Interviewer: The target is a bacterial DUF2914 domain-containing protein: MIILTGEQMFTIIGSMAIEIDEPIKVGAVFSRGEVRPVWFSWKGRQVKIKETAFTWKSREGRAVILHFSVTDGQGLYEVCYNKESLGWRITKSEEQ

The starting binder is a nanobody, numbered sequentially: QVQLVESGGALVQPGGSLRLSCAASGFTQRILFMRWYRQAPGKEREWVAGMAVRYGITSYEDSVKGRFTISRDDARNTVYLQMNSLKPEDTAVYYCNVLTSDNYWGQGTQVTVSS

Structure prediction before any mutation:
Amino acid sequence: MIILTGEQMFTIIGSMAIEIDEPIKVGAVFSRGEVRPVWFSWKGRQVKIKETAFTWKSREGRAVILHFSVTDGQGLYEVCYNKESLGWRITKSEEQ
Amino acid sequence: QVQLVESGGALVQPGGSLRLSCAASGFTQRILFMRWYRQAPGKEREWVAGMAVRYGITSYEDSVKGRFTISRDDARNTVYLQMNSLKPEDTAVYYCNVLTSDNYWGQGTQVTVSS
Repeated sequence: MIILTGEQMFTIIGSMAIEIDEPIKVGAVFSRGEVRPVWFSWKGRQVKIKETAFTWKSREGRAVILHFSVTDGQGLYEVCYNKESLGWRITKSEEQ
Repeated sequence: QVQLVESGGALVQPGGSLRLSCAASGFTQRILFMRWYRQAPGKEREWVAGMAVRYGITSYEDSVKGRFTISRDDARNTVYLQMNSLKPEDTAVYYCNVLTSDNYWGQGTQVTVSS
């Protein structure tokens, strides 16, 4: 299935997509019900978030999941926060 | 040198549609995100829609979800904002934003929704 815009949503090379879904440690600011991640640790390194490009929400059952598309100035990452379990996960990484 | 040029802003009646364009040129760094913001008189600039370029993932501010669509034409290095079912509260200057290691902003294009 191909999304109609952007450069590509599928790799033509592979027929299997491996989704990242790993717990991570995140330093975040919580203020008035708002959540803003400022760094995270993943695979033994710390990524300092230069900017959150945008956010969006989803639900898994009754759990609200906050998604953050972020950059450290070099790459793109998606991290998410489960408001029920209070856990953070990484779901996308554009590594070199 | 980097340039972002918006176009397509106009005066339209409520219920109408517009398509904004943002032509990007001169980028030598990899573009990570392409975004649209807007600023109404007396208000702070607010995010409207965004795209994570590598993955083609899009997201929208709640008040425009279902009415606005962000898209990209890779061949023309251009990002679009299709705006349908326009309302008076959509009146604003609309800005294109490109995020690499730095933020780049266009000059803005005025959208006015009024009878």

Where do they meet?

Designer: Mostly along target strands. The binder's F33 covers target A53, F54, S69, V70, T71 and L76. Binder R35 pairs with target E51, D102 with target K50, and R30 and R54 with target E94. All structures and outcomes here come from comparing computed predictions, not from measurements.

Interviewer: Which way does M51W/G56Y/N103S shift predicted affinity?

Designer: Sharply downward, leaving no reliable pose. In CDR2, M51 and G56 only graze the target, and large aromatics may not fit there. CDR3's N103 also hydrogen-bonds to target E51, which serine may not reach.

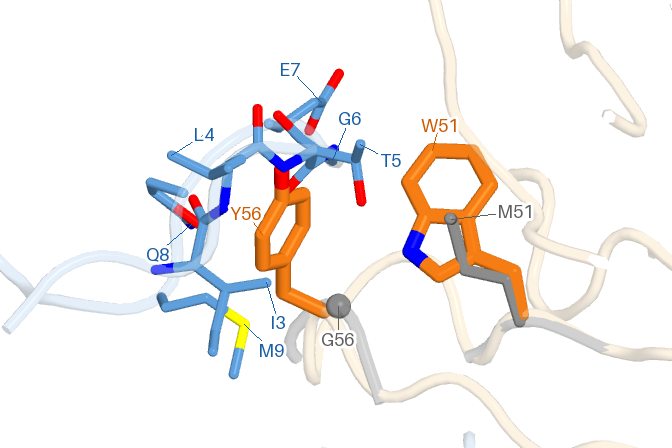
G56Y and M51W on the earlier pose near target I3 to M9, with old side chains gray, new ones orange and target residues blue. Each close-up shows one of several predicted models, with close polar atoms joined by dashes; the text follows the consensus of the predictions, so the two can differ.

Interviewer: If I introduce L32V/S101D, does binding go down?

Designer: Yes, predicted binding drops steeply, with no dependable placement. CDR1's L32 brushes target L76, while S101's backbone bonds to target K50. Aspartate might be repelled by nearby target E51, but neither substitution is isolated.

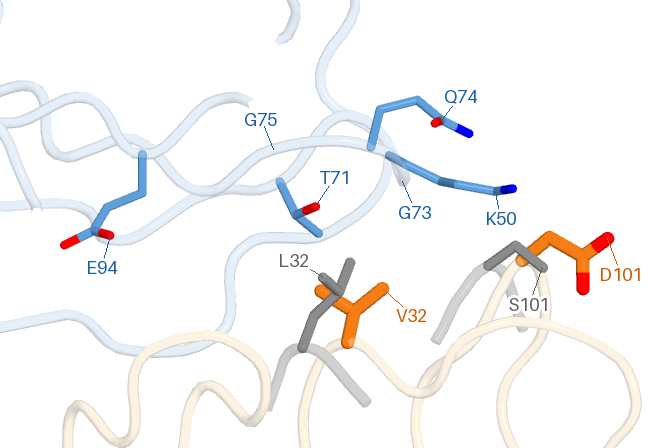
L32V and S101D beside target K50, T71 and G73.

Interviewer: Good or bad for binding: F33H/R35M?

Designer: Very bad in the prediction, which finds no convincing pose. Both CDR1 anchors change: histidine is more polar than the ring covering the central patch, and methionine cannot form a salt bridge with target E51.

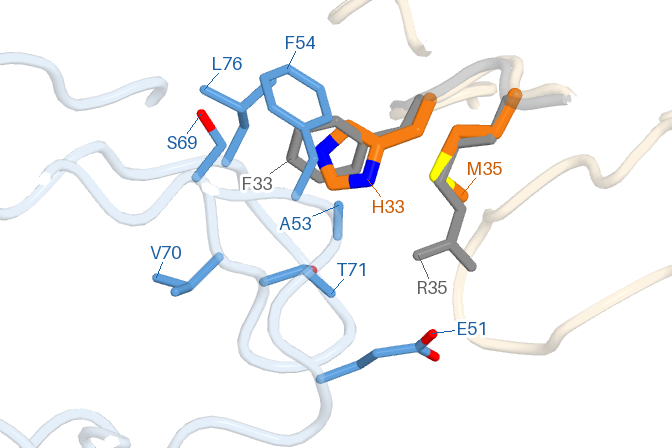
F33H and R35M on the earlier pose, with target E51, F54 and L76.

Interviewer: Is binding diminished in the R54S/Y55L variant?

Designer: No, it is predicted to be greatly enhanced, and this becomes the baseline. Serine trades the salt bridge to target E94 for a hydrogen bond. Leucine keeps target L76 and K92, adds Y77, and bonds through its backbone to K92, whereas tyrosine bonds to S93. The smaller CDR2 pair may let the loop settle: the pose shifts, and binder L32 gains target G73 and L76.

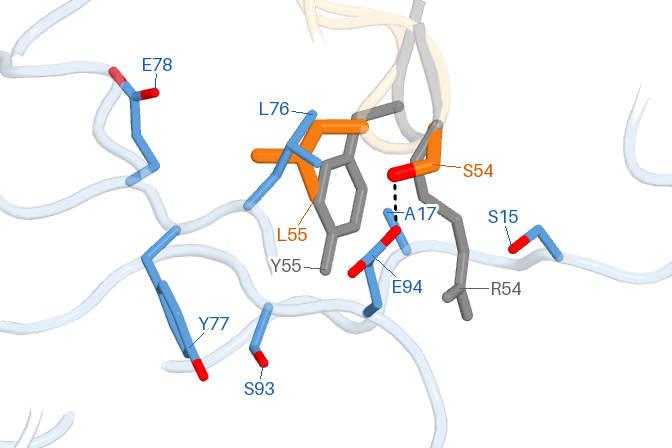
R54S and Y55L near target L76, Y77 and E94, with the old binder on the new pose.

Interviewer: Should I expect G50S/L55W to leave binding intact, or change it?

Designer: Expect a large change for the worse, with no trustworthy pose. Tryptophan may overfill leucine's place against target L76 and K92, and serine may crowd target F54, which G50 skims.

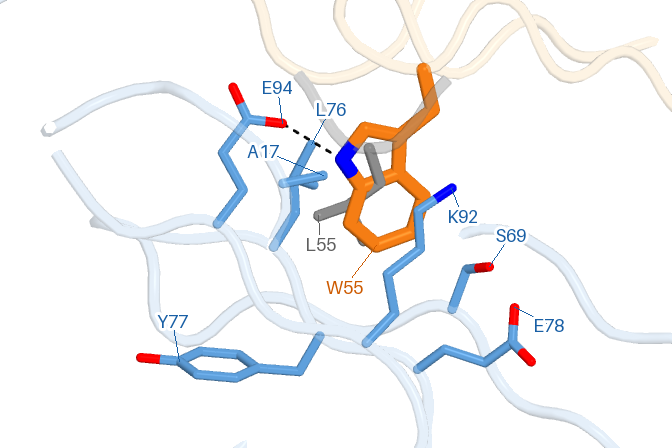
L55W among target A17, L76 and K92.

Interviewer: Is S59L/L99I a gain-of-affinity pair?

Designer: No, it greatly reduces predicted affinity. Position 99 still touches target E51. Leucine 59 keeps target F54 and W56 but lacks serine's hydrogen bond to the T55 backbone. Binder L55 also loses its bond to target K92, suggesting a wider disturbance of CDR2.

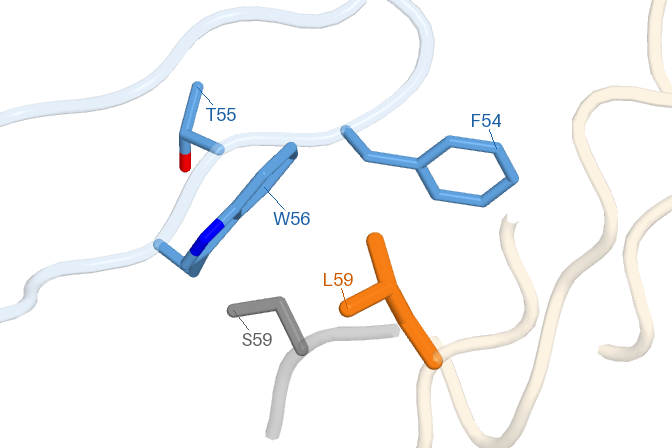
S59L beside target F54, T55 and W56.

Interviewer: Predict the direction for R35N/L99Y/S101Q.

Designer: Downward; affinity likely drops a long way. Tyrosine adds contact with target T71, but asparagine loses arginine's links to target E51 and the A53 backbone. Hydrogen bonds from binder 101 to target K50 and binder N103 to target E51 also vanish. The added packing apparently cannot replace that polar network.

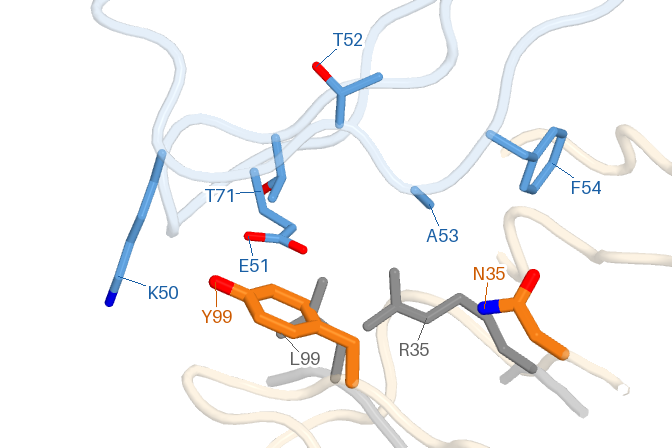
L99Y and R35N near target E51, A53 and T71.

Interviewer: If I introduce R30L/F33Y/N103S, does binding fall?

Designer: Yes, steeply in the prediction, and the placement becomes uncertain. Leucine cannot keep R30's salt bridge to target E94, tyrosine may bury a hydroxyl in the central patch, and serine may miss target E51. Any could contribute.

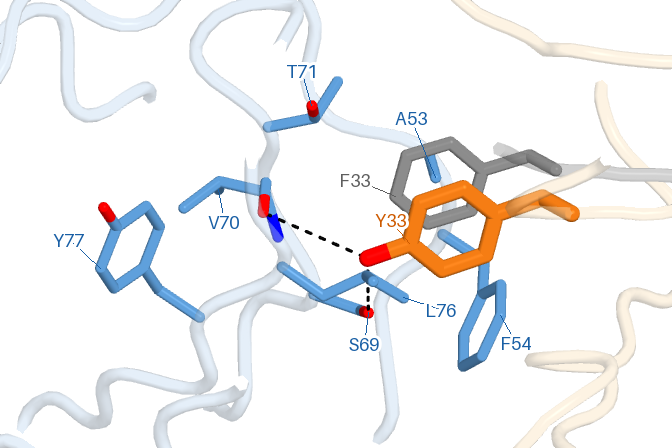
F33Y against target A53, F54, S69 and L76.

Interviewer: Good or bad: F27V/R35K/D102E?

Designer: Very bad for modelled binding. The pose shifts, yet lysine retains arginine's contacts with target E51 and A53, and binder positions 27 and 102 contribute little contact before or after. The contacts don't explain this loss.

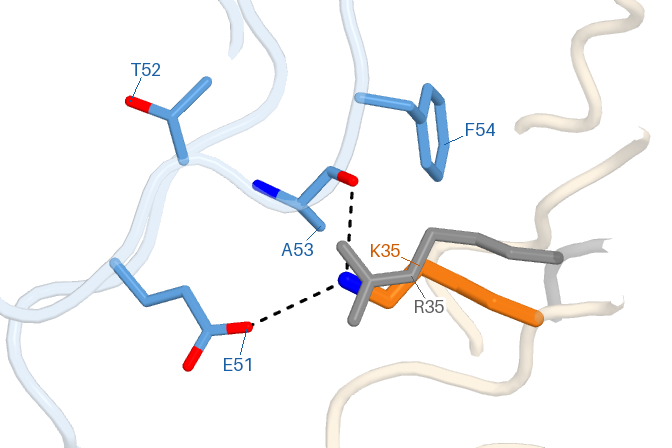
R35K beside target E51 and A53.

Interviewer: Is binding diminished with F27H/S59V?

Designer: Yes, predicted binding is much diminished. Histidine merely grazes target G6. Valine keeps target F54 and W56 but loses the T55 hydrogen bond, as leucine does, suggesting that a small polar side chain suits position 59.

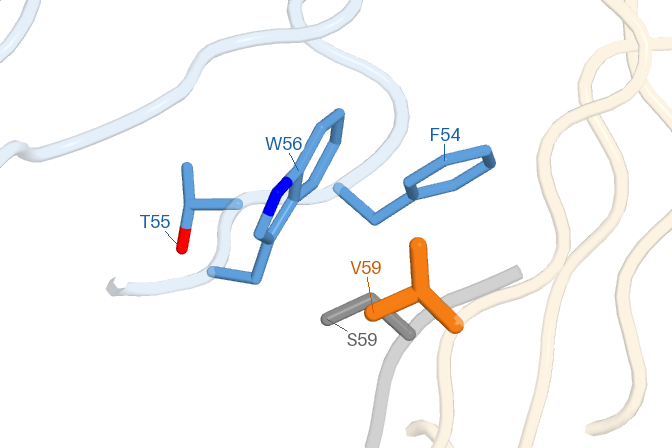
S59V beside target F54, T55 and W56.

Interviewer: Should L55F/I57T leave binding intact, or change it?

Designer: Expect a change for the better, making this the baseline. Phenylalanine loses the backbone bond to target K92 but extends to A17 and E94. Threonine exchanges target F54 for W56 and hydrogen-bonds to E78 and K92. A hydroxyl plausibly suits those charged neighbours better than isoleucine does.

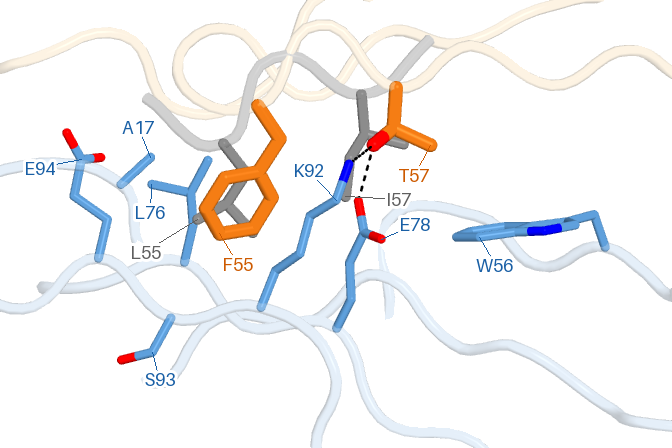
L55F and I57T among target A17, W56, E78 and K92.

Interviewer: Does F55Y/S59G gain affinity?

Designer: No, it reduces predicted affinity. Tyrosine retains only target A17, L76 and K92, while glycine gives up the target T55 bond and most packing. Binder T57 also loses target E78, so this step seems to loosen CDR2.

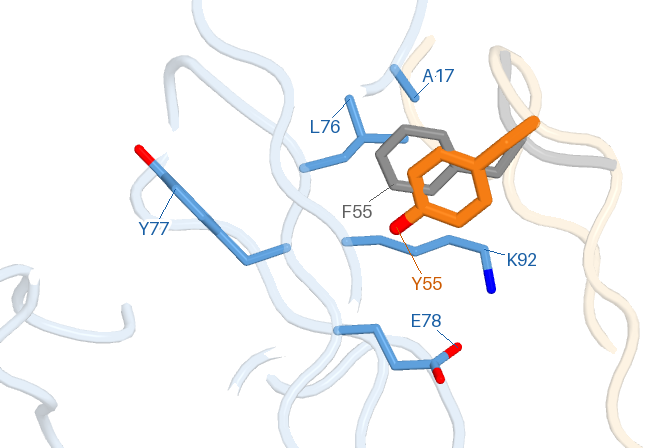
F55Y near target A17, L76 and K92, with the old binder on the new pose.

Interviewer: Which way does L32I/S54P/T57K shift affinity?

Designer: Far downward, by prediction. Isoleucine swaps target L76 for G75, and proline loses the hydrogen bond to target E94. Lysine forms a salt bridge with target E78 but drops the K92 bond. Binder F33 loses target F54, S69 and V70, which may outweigh the new charge pair.

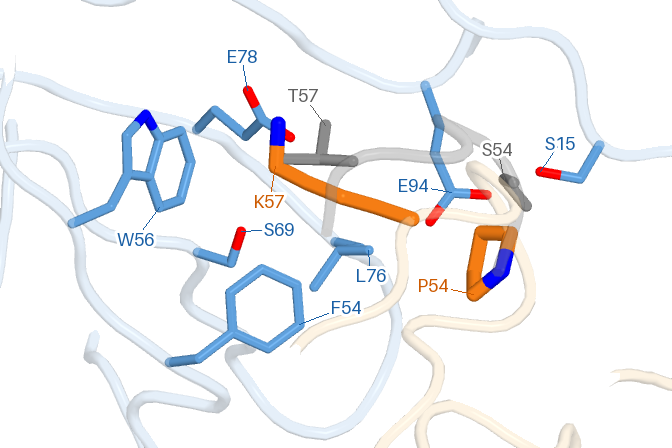
T57K and S54P near target W56, E78 and E94.

Interviewer: If I introduce F33K/F55Y, does binding go down?

Designer: Yes, a large drop is predicted, without a credible pose. Lysine probably puts a charge on the largely nonpolar central patch, while tyrosine adds a hydroxyl where binder F55 meets target A17 and L76.

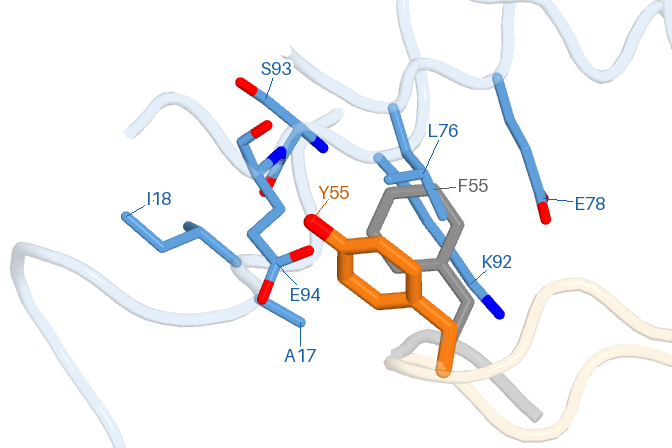
F55Y on the earlier pose, with target A17, L76 and K92.

Interviewer: Good or bad: M34Y/F55L/T58I?

Designer: Good for predicted binding, and all three enter the baseline. Leucine touches the same target residues as phenylalanine and restores the backbone bond to target K92. Binder 34 has no stable contact either way, and I58 just brushes target E7, so credit is uncertain. Binder S59 loses its bond to target T55, which therefore seems dispensable.

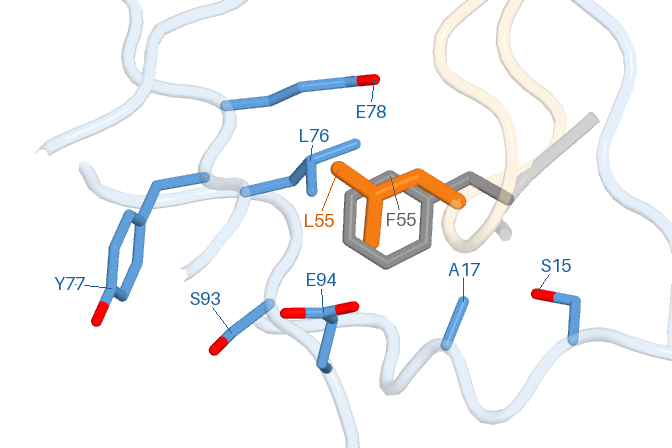
F55L near target A17, L76 and E94, with the old binder on the new pose.

Interviewer: Is binding diminished with F33I/G50K?

Designer: Yes, greatly, in the prediction. Isoleucine keeps only target A53 and L76 from the central patch. Lysine reaches further than glycine, bonding to the target A53 backbone, while binder R35 loses its bond there, suggesting competition.

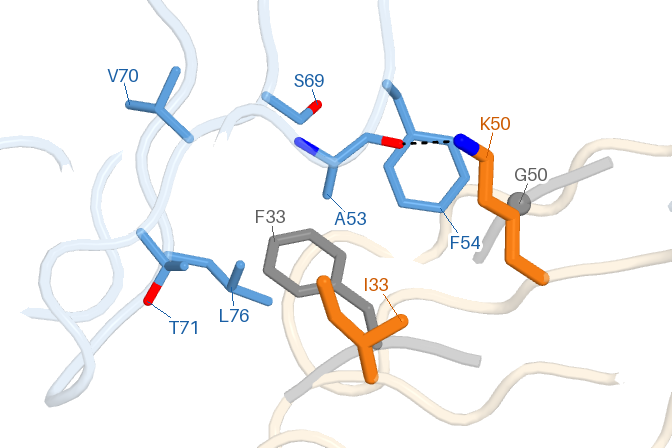
F33I and G50K beside target A53, F54 and L76.

Interviewer: Which design comes out best?

Designer: The one carrying M34Y/R54S/Y55L/I57T/T58I, with a confidently modelled interface and far better predicted binding than the start: QVQLVESGGALVQPGGSLRLSCAASGFTQRILFYRWYRQAPGKEREWVAGMAVSLGTISYEDSVKGRFTISRDDARNTVYLQMNSLKPEDTAVYYCNVLTSDNYWGQGTQVTVSS

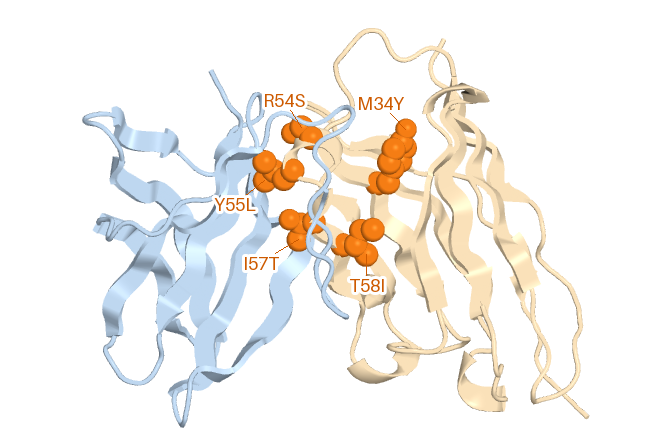
The final complex, with the target pale blue, the binder pale orange and substituted side chains as orange spheres.

Interviewer: What does this target want from a binder?

Designer: The predictions favor phenylalanine at 33 over the central patch, R35 and N103 engaging target E51, and R30 pairing with target E94. In CDR2 they favor serine at 54 near target E94, hydrophobic leucine or phenylalanine at 55 against target L76, threonine at 57 bonding to target E78 and K92, and serine at 59.

They disfavor variants that replace F33, R35 or S59, enlarge G50, or put tyrosine or tryptophan at 55. Every step combines substitutions, so each single-position preference remains an inference.